# Shaping a nanobody interface against an ArsR-type helix-turn-helix protein

The surface covered by this nanobody consists mainly of two helices and their connecting loop in the target, an HTH arsR-type domain-containing protein from Actinomycetota. It is rich in alanine, with larger aliphatic and charged side chains alongside. All structures and binding changes described here come from computational prediction, not laboratory measurement.

Target sequence: MDRASARIFDALGDPVRRSILELLRAGEQPAGAIVAAVQAITPISQPAVSQHLKVLREAGLLSARAEGTRRIYTLDTTGTRTAQDWLAWLLDPLAPFAQPLDALATEVARGKRERRGERSDDRDVRPA

Starting nanobody sequence: EVQLVESGGGLVQAGGSLRLSCVASGIDIRQSMKAWYRQPPGNERDWVATIFQKRIGYADSVKGRFTVSRDNAKNTLYLQMNSLEPEDTATYYCWDSKSGIWGQGTLVTVSS

Co-folded model of the target and the binder:
């Protein structure tokens, strides 16, 4: 697991941070509303909620923008997509067997954006 | 499939009371966070209250006047609204955090 994926899963491992992300499914919200809603459902200080918001933002799980004197938070799909892609790769039954043949085919076909060094498919996960 | 159906809205005089209901189907009312939001005419949707497990929280504007409860046997969330003010006029929505689903809303009009 690379460092970016590890940071995302670390951020998701905390129940308060998961609650914050769930609250943001209702749409963007000002920091004060998030703090009030989180404090309503768990005994936590406002500085602790602010620290959780920082951790989530740094992991790419939410974003913030200034609106006058308020800070508005929105879900950010960057981190969740990265986590989803990693889980899809983990569940790909062909990932460990694709490299010998794909490596040979890739060496022959190189010179393009293939190029990104990525896994071949993150969609194979669910039916298996 | 998860559905939330609000009811109990209507016209009420200032100082009056009203109870809103949110009937859930496809999900247990006890699971995940549930919330009430309201949208005043011409304005954005505002948070009113959240319930999760045994904890309930309220927006400052409604504390002491509004009470959330639930009836697990009927899979129903309630919002009891007392001492209503004209500023409480809004469409009230029930929301579920796990599904992200909103109900259709129920209109509350408080006349002075």
């Amino acid at each position: 697991m690379d460092r970016a994926s590890a940071r995302i899963f670390d951020a998701l491992g905390d129940p308060v941070r998961r609650s914050i992300l769930e609250l943001l499914r209702a749409g963007e919200q000002p920091a004060g509303a998030i703090v009030a809603a989180v404090q309503a459902i768990t005994p936590i200080s406002q500085p602790a909620v602010s620290q959780h918001l920082k951790v989530l933002r740094e992991a790419g799980l939410l974003s913030a923008r200034a609106e006058g004197t308020r800070r508005i938070y929105t879900l950010d799909t960057t981190g969740t997509r990265t986590a989803q892609d990693w889980l899809a790769w983990l569940l790909d039954p062909l990932a460990p067997f694709a490299q010998p043949l794909d490596a040979l085919a890739t060496e022959v076909a190189r010179g393009k954006r293939e190029r990104r060094g990525e896994r071949s498919d993150d969609r194979d996960v669910r039916p298996a | 499939e998860v559905q939330l159906v609000e009811s109990g809205g209507g016209l009420v005089q200032a100082g009056g009371s009203l109870r809103l209901s949110c009937v859930a189907s496809g999900i247990d009312i006890r699971q995940s966070m549930k919330a009430w939001y309201r949208q005043p005419p011409g304005n954005e949707r505002d948070w009113v209250a959240t319930i999760f497990q045994k904890r309930i929280g309220y927006a400052d504007s409604v504390k002491g006047r509004f009470t959330v409860s639930r009836d697990n046997a009927k899979n129903t969330l309630y919002l009891q609204m007392n001492s209503l003010e004209p500023e409480d006029t809004a469409t009230y929505y029930c929301w579920d955090s796990k599904s992200g689903i909103w109900g259709q809303g129920t209109l509350v009009t408080v006349s002075s």

Residues are numbered sequentially along each chain, not by an antibody scheme. Initially, binder Met33 lies against target Ser19, Glu22 and Leu23, while the CDR3 loop engages the same helix around Arg25. Binder Trp47, Phe52 and Arg55 cover the other helix, from target Ala36 to Ile41. Each design is made from, and compared with, the best sequence so far, called the template.

## 1. T50S and S97L

T50S and S97L in the binder are predicted to weaken binding. In the template, binder Thr50 grazes target Ala37 and Ile41, while binder Ser97 hydrogen-bonds to target Glu22 and makes a backbone hydrogen bond with Arg25. The edits remove a methyl group and a hydroxyl, respectively, but the design has no reliable pose to show which matters.

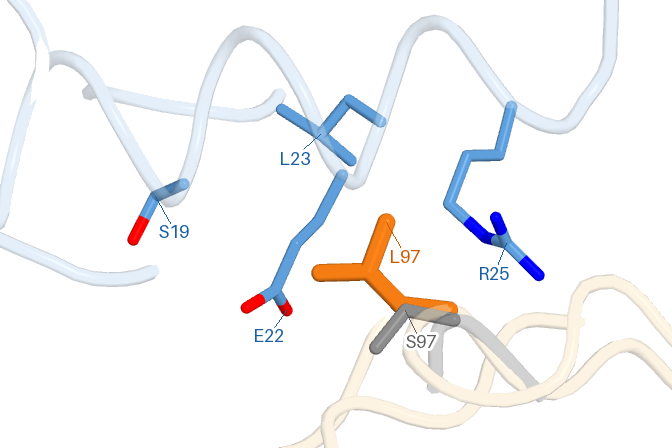
S97L overlaid on the template pose near target Ser19, Glu22, Leu23 and Arg25, with the old side chain gray, the new one orange and target residues blue. Only one of the repeated predictions is pictured each time, with dashes for its possible hydrogen bonds; only those that persist from model to model count as bonds in the text.

## 2. M33L and T50R

M33L with T50R gives a predicted regression from the template. Leucine branches where binder Met33 lay flexibly against target Ser19, Glu22 and Leu23, and arginine introduces charge near the nonpolar target Ala37 and Ile41. Either could fit poorly, though the new contacts are unresolved.

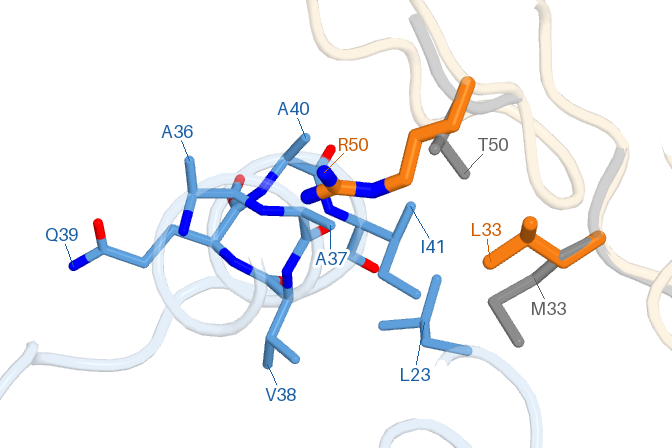
M33L and T50R overlaid on the template pose, with target Leu23 and Ala36 through Ile41.

## 3. T50I and R55Y

Relative to the template, T50I and R55Y are expected to make a poorer binder. Isoleucine adds nonpolar bulk at a marginal contact, while tyrosine substitutes a rigid ring for binder Arg55, which rested on target Ile41. The complex is too uncertain to assign the loss to either edit.

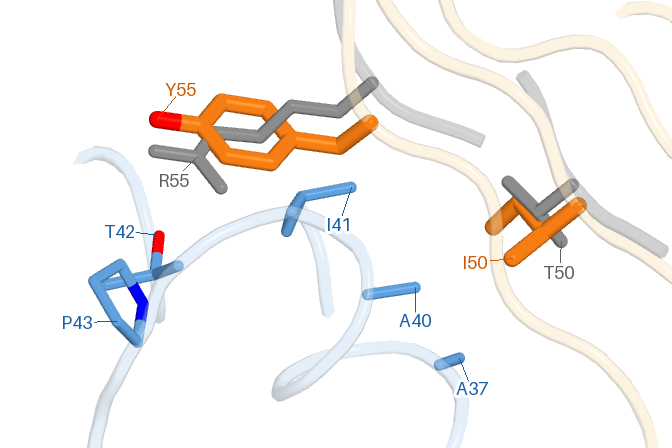
R55Y and T50I with target Ala37, Ala40, Ile41, Thr42 and Pro43.

## 4. G57D and K98S

G57D and K98S weaken the modelled binding. Binder Gly57 only brushes target Ala40, and binder Lys98 has a backbone hydrogen bond with target Arg25, which serine could in principle retain. Replacing glycine may crowd or strain CDR2, but no dependable pose confirms this.

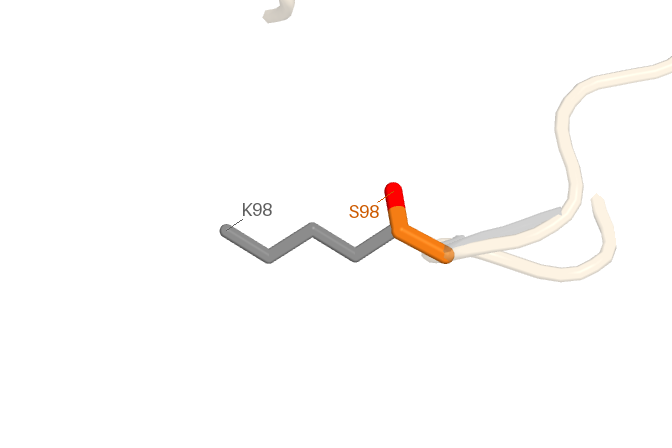
K98S overlaid on the template pose, with no target residue near enough to be drawn.

## 5. G57I and S97D

G57I with S97D is a computed step back from the template. Aspartate brings negative charge to where binder Ser97 hydrogen-bonded with target Glu22, so repulsion is plausible. Isoleucine also adds bulk near target Ala40, and the uncertain placement of the nanobody leaves both explanations open.

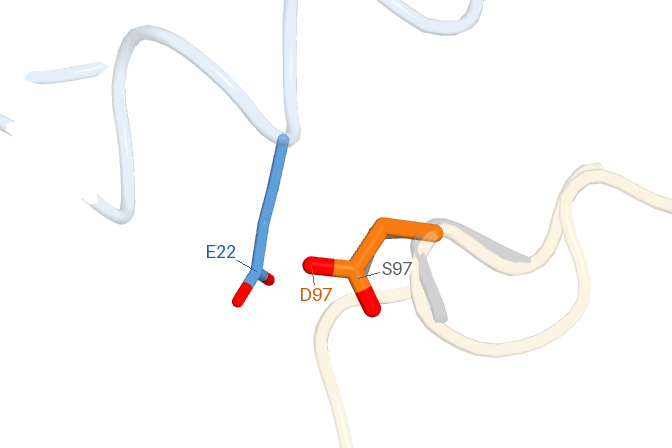
S97D overlaid on the template pose beside target Glu22.

## 6. F52N and G100R

Compared with the template, F52N and G100R yield a poorer predicted binder, without a trustworthy pose. Asparagine removes the binder ring that covered target Ile41. Arginine places a positive charge where binder Gly100 skimmed target Arg25, so lost packing and repulsion may both contribute.

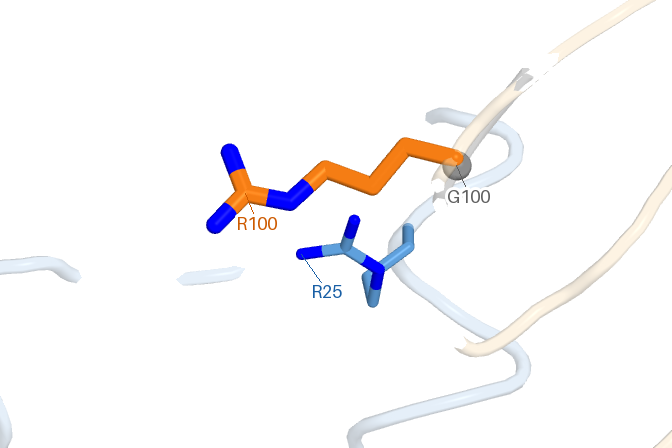
G100R overlaid on the template pose beside target Arg25.

## 7. R55W and S99N

R55W and S99N are predicted to reduce binding. In the template, binder Arg55 leans on target Ile41 and binder Ser99 forms a backbone hydrogen bond with target Arg25. A bulky indole may be harder to accommodate than flexible arginine, although the fate of these contacts is unknown.

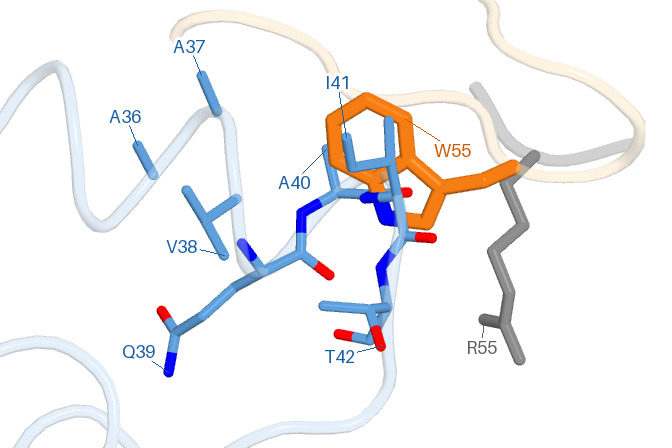
R55W overlaid on the template pose, with target Ala36 through Thr42.

## 8. M33G and K98R

M33G with K98R falls below the template in predicted binding. Glycine deletes the binder side chain that touched target Ser19, Glu22 and Leu23, whereas arginine conserves the charge of binder Lys98. Lost packing seems the likelier cause, but the edits are not separated and no clear pose emerges. The starting sequence remains the template.

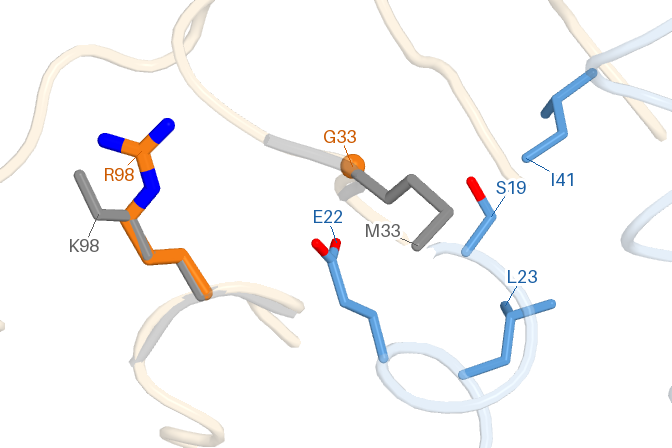
M33G and K98R overlaid on the template pose, with target Ser19, Glu22, Leu23 and Ile41.

## 9. T50I and S97M

Relative to the template, T50I and S97M make a far better predicted binder. Where threonine scarcely reached the surface, binder Ile50 packs against target Ala33 and Ala37. Binder Met97 gives up the hydrogen bonds of Ser97 and lies along target Glu22 and Leu23.

The interface also rearranges. Binder Met33 leaves target Ser19, Glu22 and Leu23 for Ala37, binder Trp47 gains contact with target Pro30, and binder Asp46 forms a salt bridge with target Arg70. Fuller burial of nonpolar surface plausibly explains the gain. Credit belongs to the pair, particularly as T50I did not succeed alongside R55Y. Both edits enter the template.

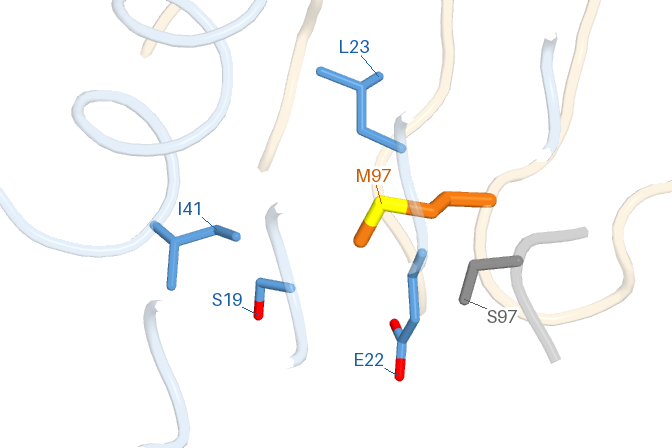
S97M with target Ser19, Glu22, Leu23 and Ile41.

## 10. R55I and G100V

R55I and G100V greatly weaken predicted binding. In the new template, binder Arg55 hydrogen-bonds to the backbone of target Ala40 and rests against Ala40 and Pro43. An isoleucine side chain cannot make that bond, and valine may constrain the binder loop near target Arg25. Both readings are inferences, since the design cannot be placed reliably.

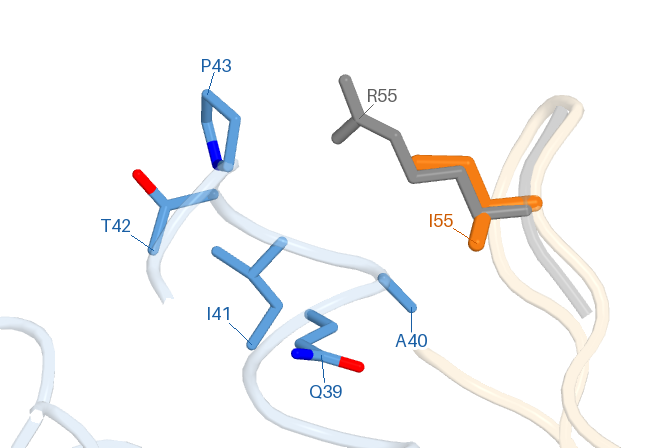
R55I with target Gln39 through Pro43.

## 11. R55N and G100N

R55N with G100N is a predicted improvement on the template. Binder Asn55 keeps the packing and the backbone hydrogen bond at target Ala40, though it no longer lies against Pro43. Binder Asn100 settles against target Arg25, which glycine hardly reached. Compact amides thus appear to preserve one contact while filling out another. Their separate contributions are unknown, and both are carried forward.

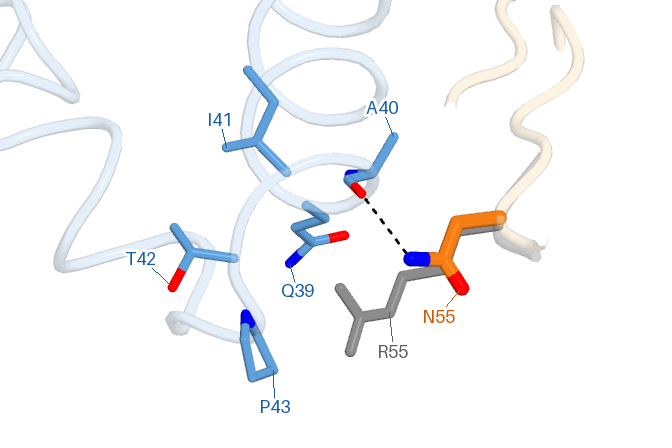
R55N with target Gln39 through Pro43.

## 12. F52Y and I56T

Against the template, F52Y and I56T produce a much poorer modelled binder. Binder Tyr52 covers target Ala40 and Ile41 as phenylalanine did, and neither residue at binder position 56 contacts the target consistently. Elsewhere, binder Trp47 loses target Pro30 and binder Ile50 loses target Ala33. This suggests a shift in seating, which the contacts at the edited sites do not explain.

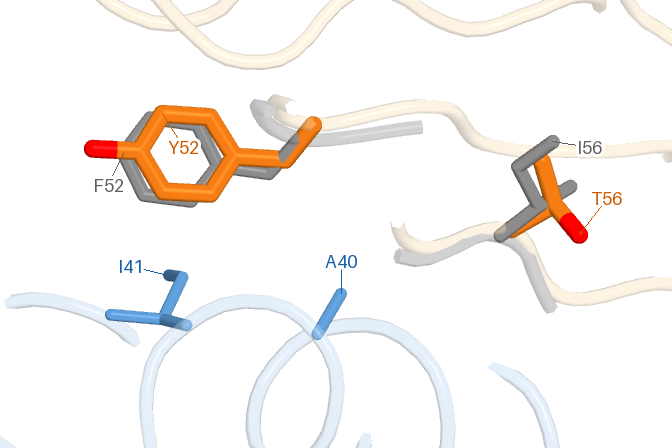
F52Y and I56T with target Ala40 and Ile41.

## 13. F52A and W95V

F52A and W95V are expected to weaken binding severely. Binder Phe52 covers target Ala40 and Ile41, and binder Trp95 covers target Leu23 and Ala26. Shrinking both aromatics probably strips packing from both helices at once, consistent with the absence of a well-defined pose.

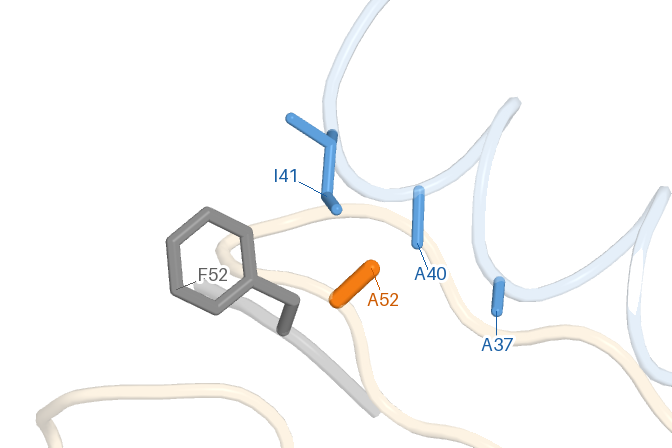
F52A overlaid on the template pose, with target Ala37, Ala40 and Ile41.

## 14. R30S and F52Y

R30S with F52Y brings essentially no predicted change from the template, which is retained. Binder position 30 has no persistent target contact before or after, and binder Tyr52 maintains the packing on target Ala40 and Ile41. Tyrosine therefore seems tolerated, implicating I56T in the loss in design 12, perhaps through altered support of CDR2.

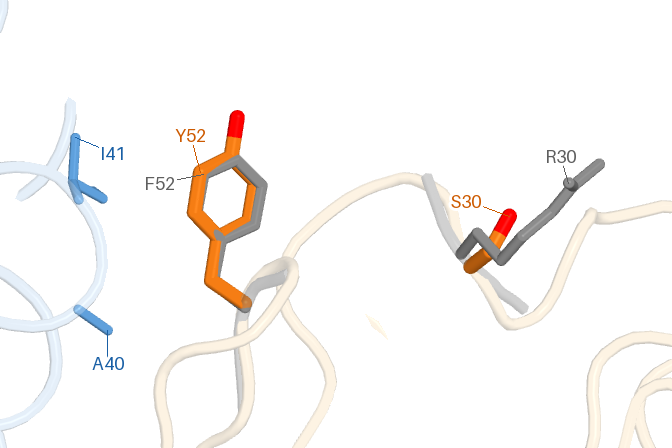
F52Y and R30S with target Ala40 and Ile41.

## 15. F52L and G57N

Relative to the template, F52L and G57N make a far poorer predicted binder. Binder Leu52 still meets target Ala40 and Ile41. Binder Asn57 even packs against target Ala36, which glycine only grazed, and hydrogen-bonds to its backbone. However, binder Trp47 loses target Pro30, binder Trp102 loses target Ala26, and binder Glu44 approaches the like-charged target Glu67. The local gain may come at the expense of the wider fit.

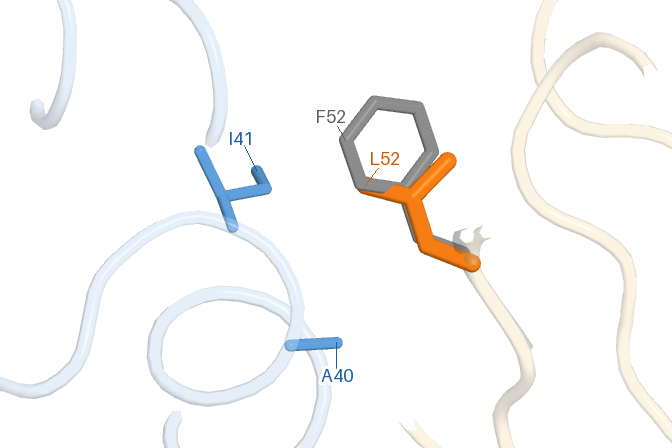
F52L with target Ala40 and Ile41.

## 16. F52Y and Q53K

F52Y and Q53K leave computed binding about as it is, and the template stands. The ring at binder position 52 again sits on target Ala40 and Ile41, while neither glutamine nor lysine at binder position 53 engages the target steadily. The added hydroxyl and charge appear to offer little.

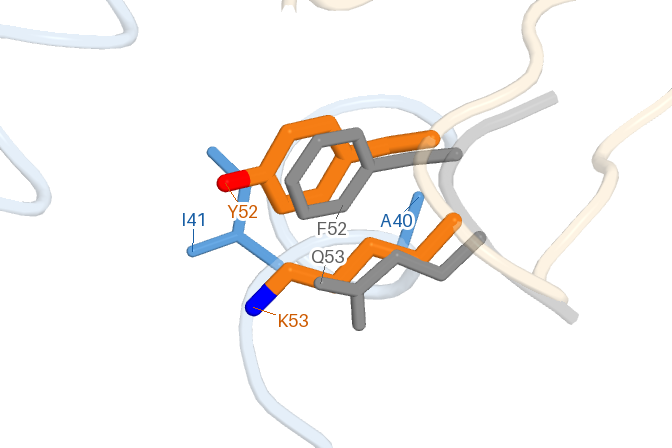
F52Y and Q53K with target Ala40 and Ile41.

## The resulting interface

The best design overall is design 11, which carries T50I, R55N, S97M and G100N. It is predicted to bind far better than the starting nanobody, and its interface is modelled with confidence.

Final nanobody sequence: EVQLVESGGGLVQAGGSLRLSCVASGIDIRQSMKAWYRQPPGNERDWVAIIFQKNIGYADSVKGRFTVSRDNAKNTLYLQMNSLEPEDTATYYCWDMKSNIWGQGTLVTVSS

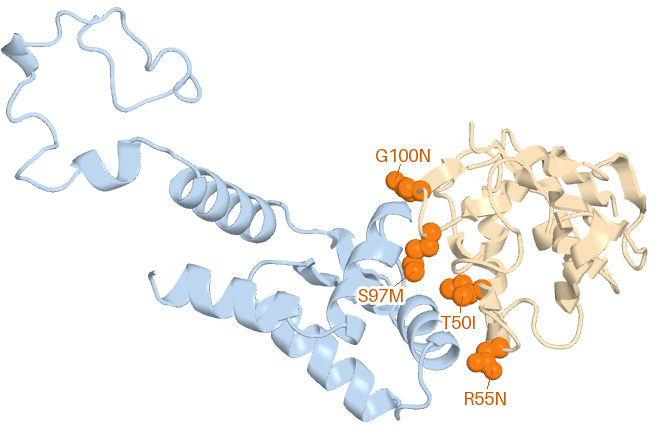
The whole final complex, with the target pale blue, the binder pale orange and the side chains that differ from the start as orange spheres.

The predictions favor broad nonpolar coverage of both target helices. On one, binder Ile50 meets target Ala33 and Ala37, binder Met33 meets target Ala37 and Ile41, and phenylalanine or tyrosine at binder position 52 covers target Ala40 and Ile41. On the other, binder Trp95 and Met97 share target Leu23 and extend to Ala26 and Glu22, respectively. Ile50 and Met97 are supported as a pair, so hydrophobicity at either site alone may not suffice.

The framework extends this surface, with binder Trp47 on target Pro30, Gly32, Ala33 and Ala36, and binder Trp102 on target Ala26. Polar links join binder Tyr37 to target Gln29 and binder Asp46 to target Arg70. Compact amides are favored together at binder positions 55 and 100, facing the target's Ala40 backbone and Arg25.

The cautions are less certain, because every edit is tested with a partner. In the binder, the predictions disfavor losing the aromatics at 52 and 95, shortening Met33, placing bulky hydrophobic residues at 55, and replacing Ile56 or Gly57. They also argue against setting like charges beside target Glu22 or Arg25, and against gaining a local hydrogen bond at the cost of framework packing.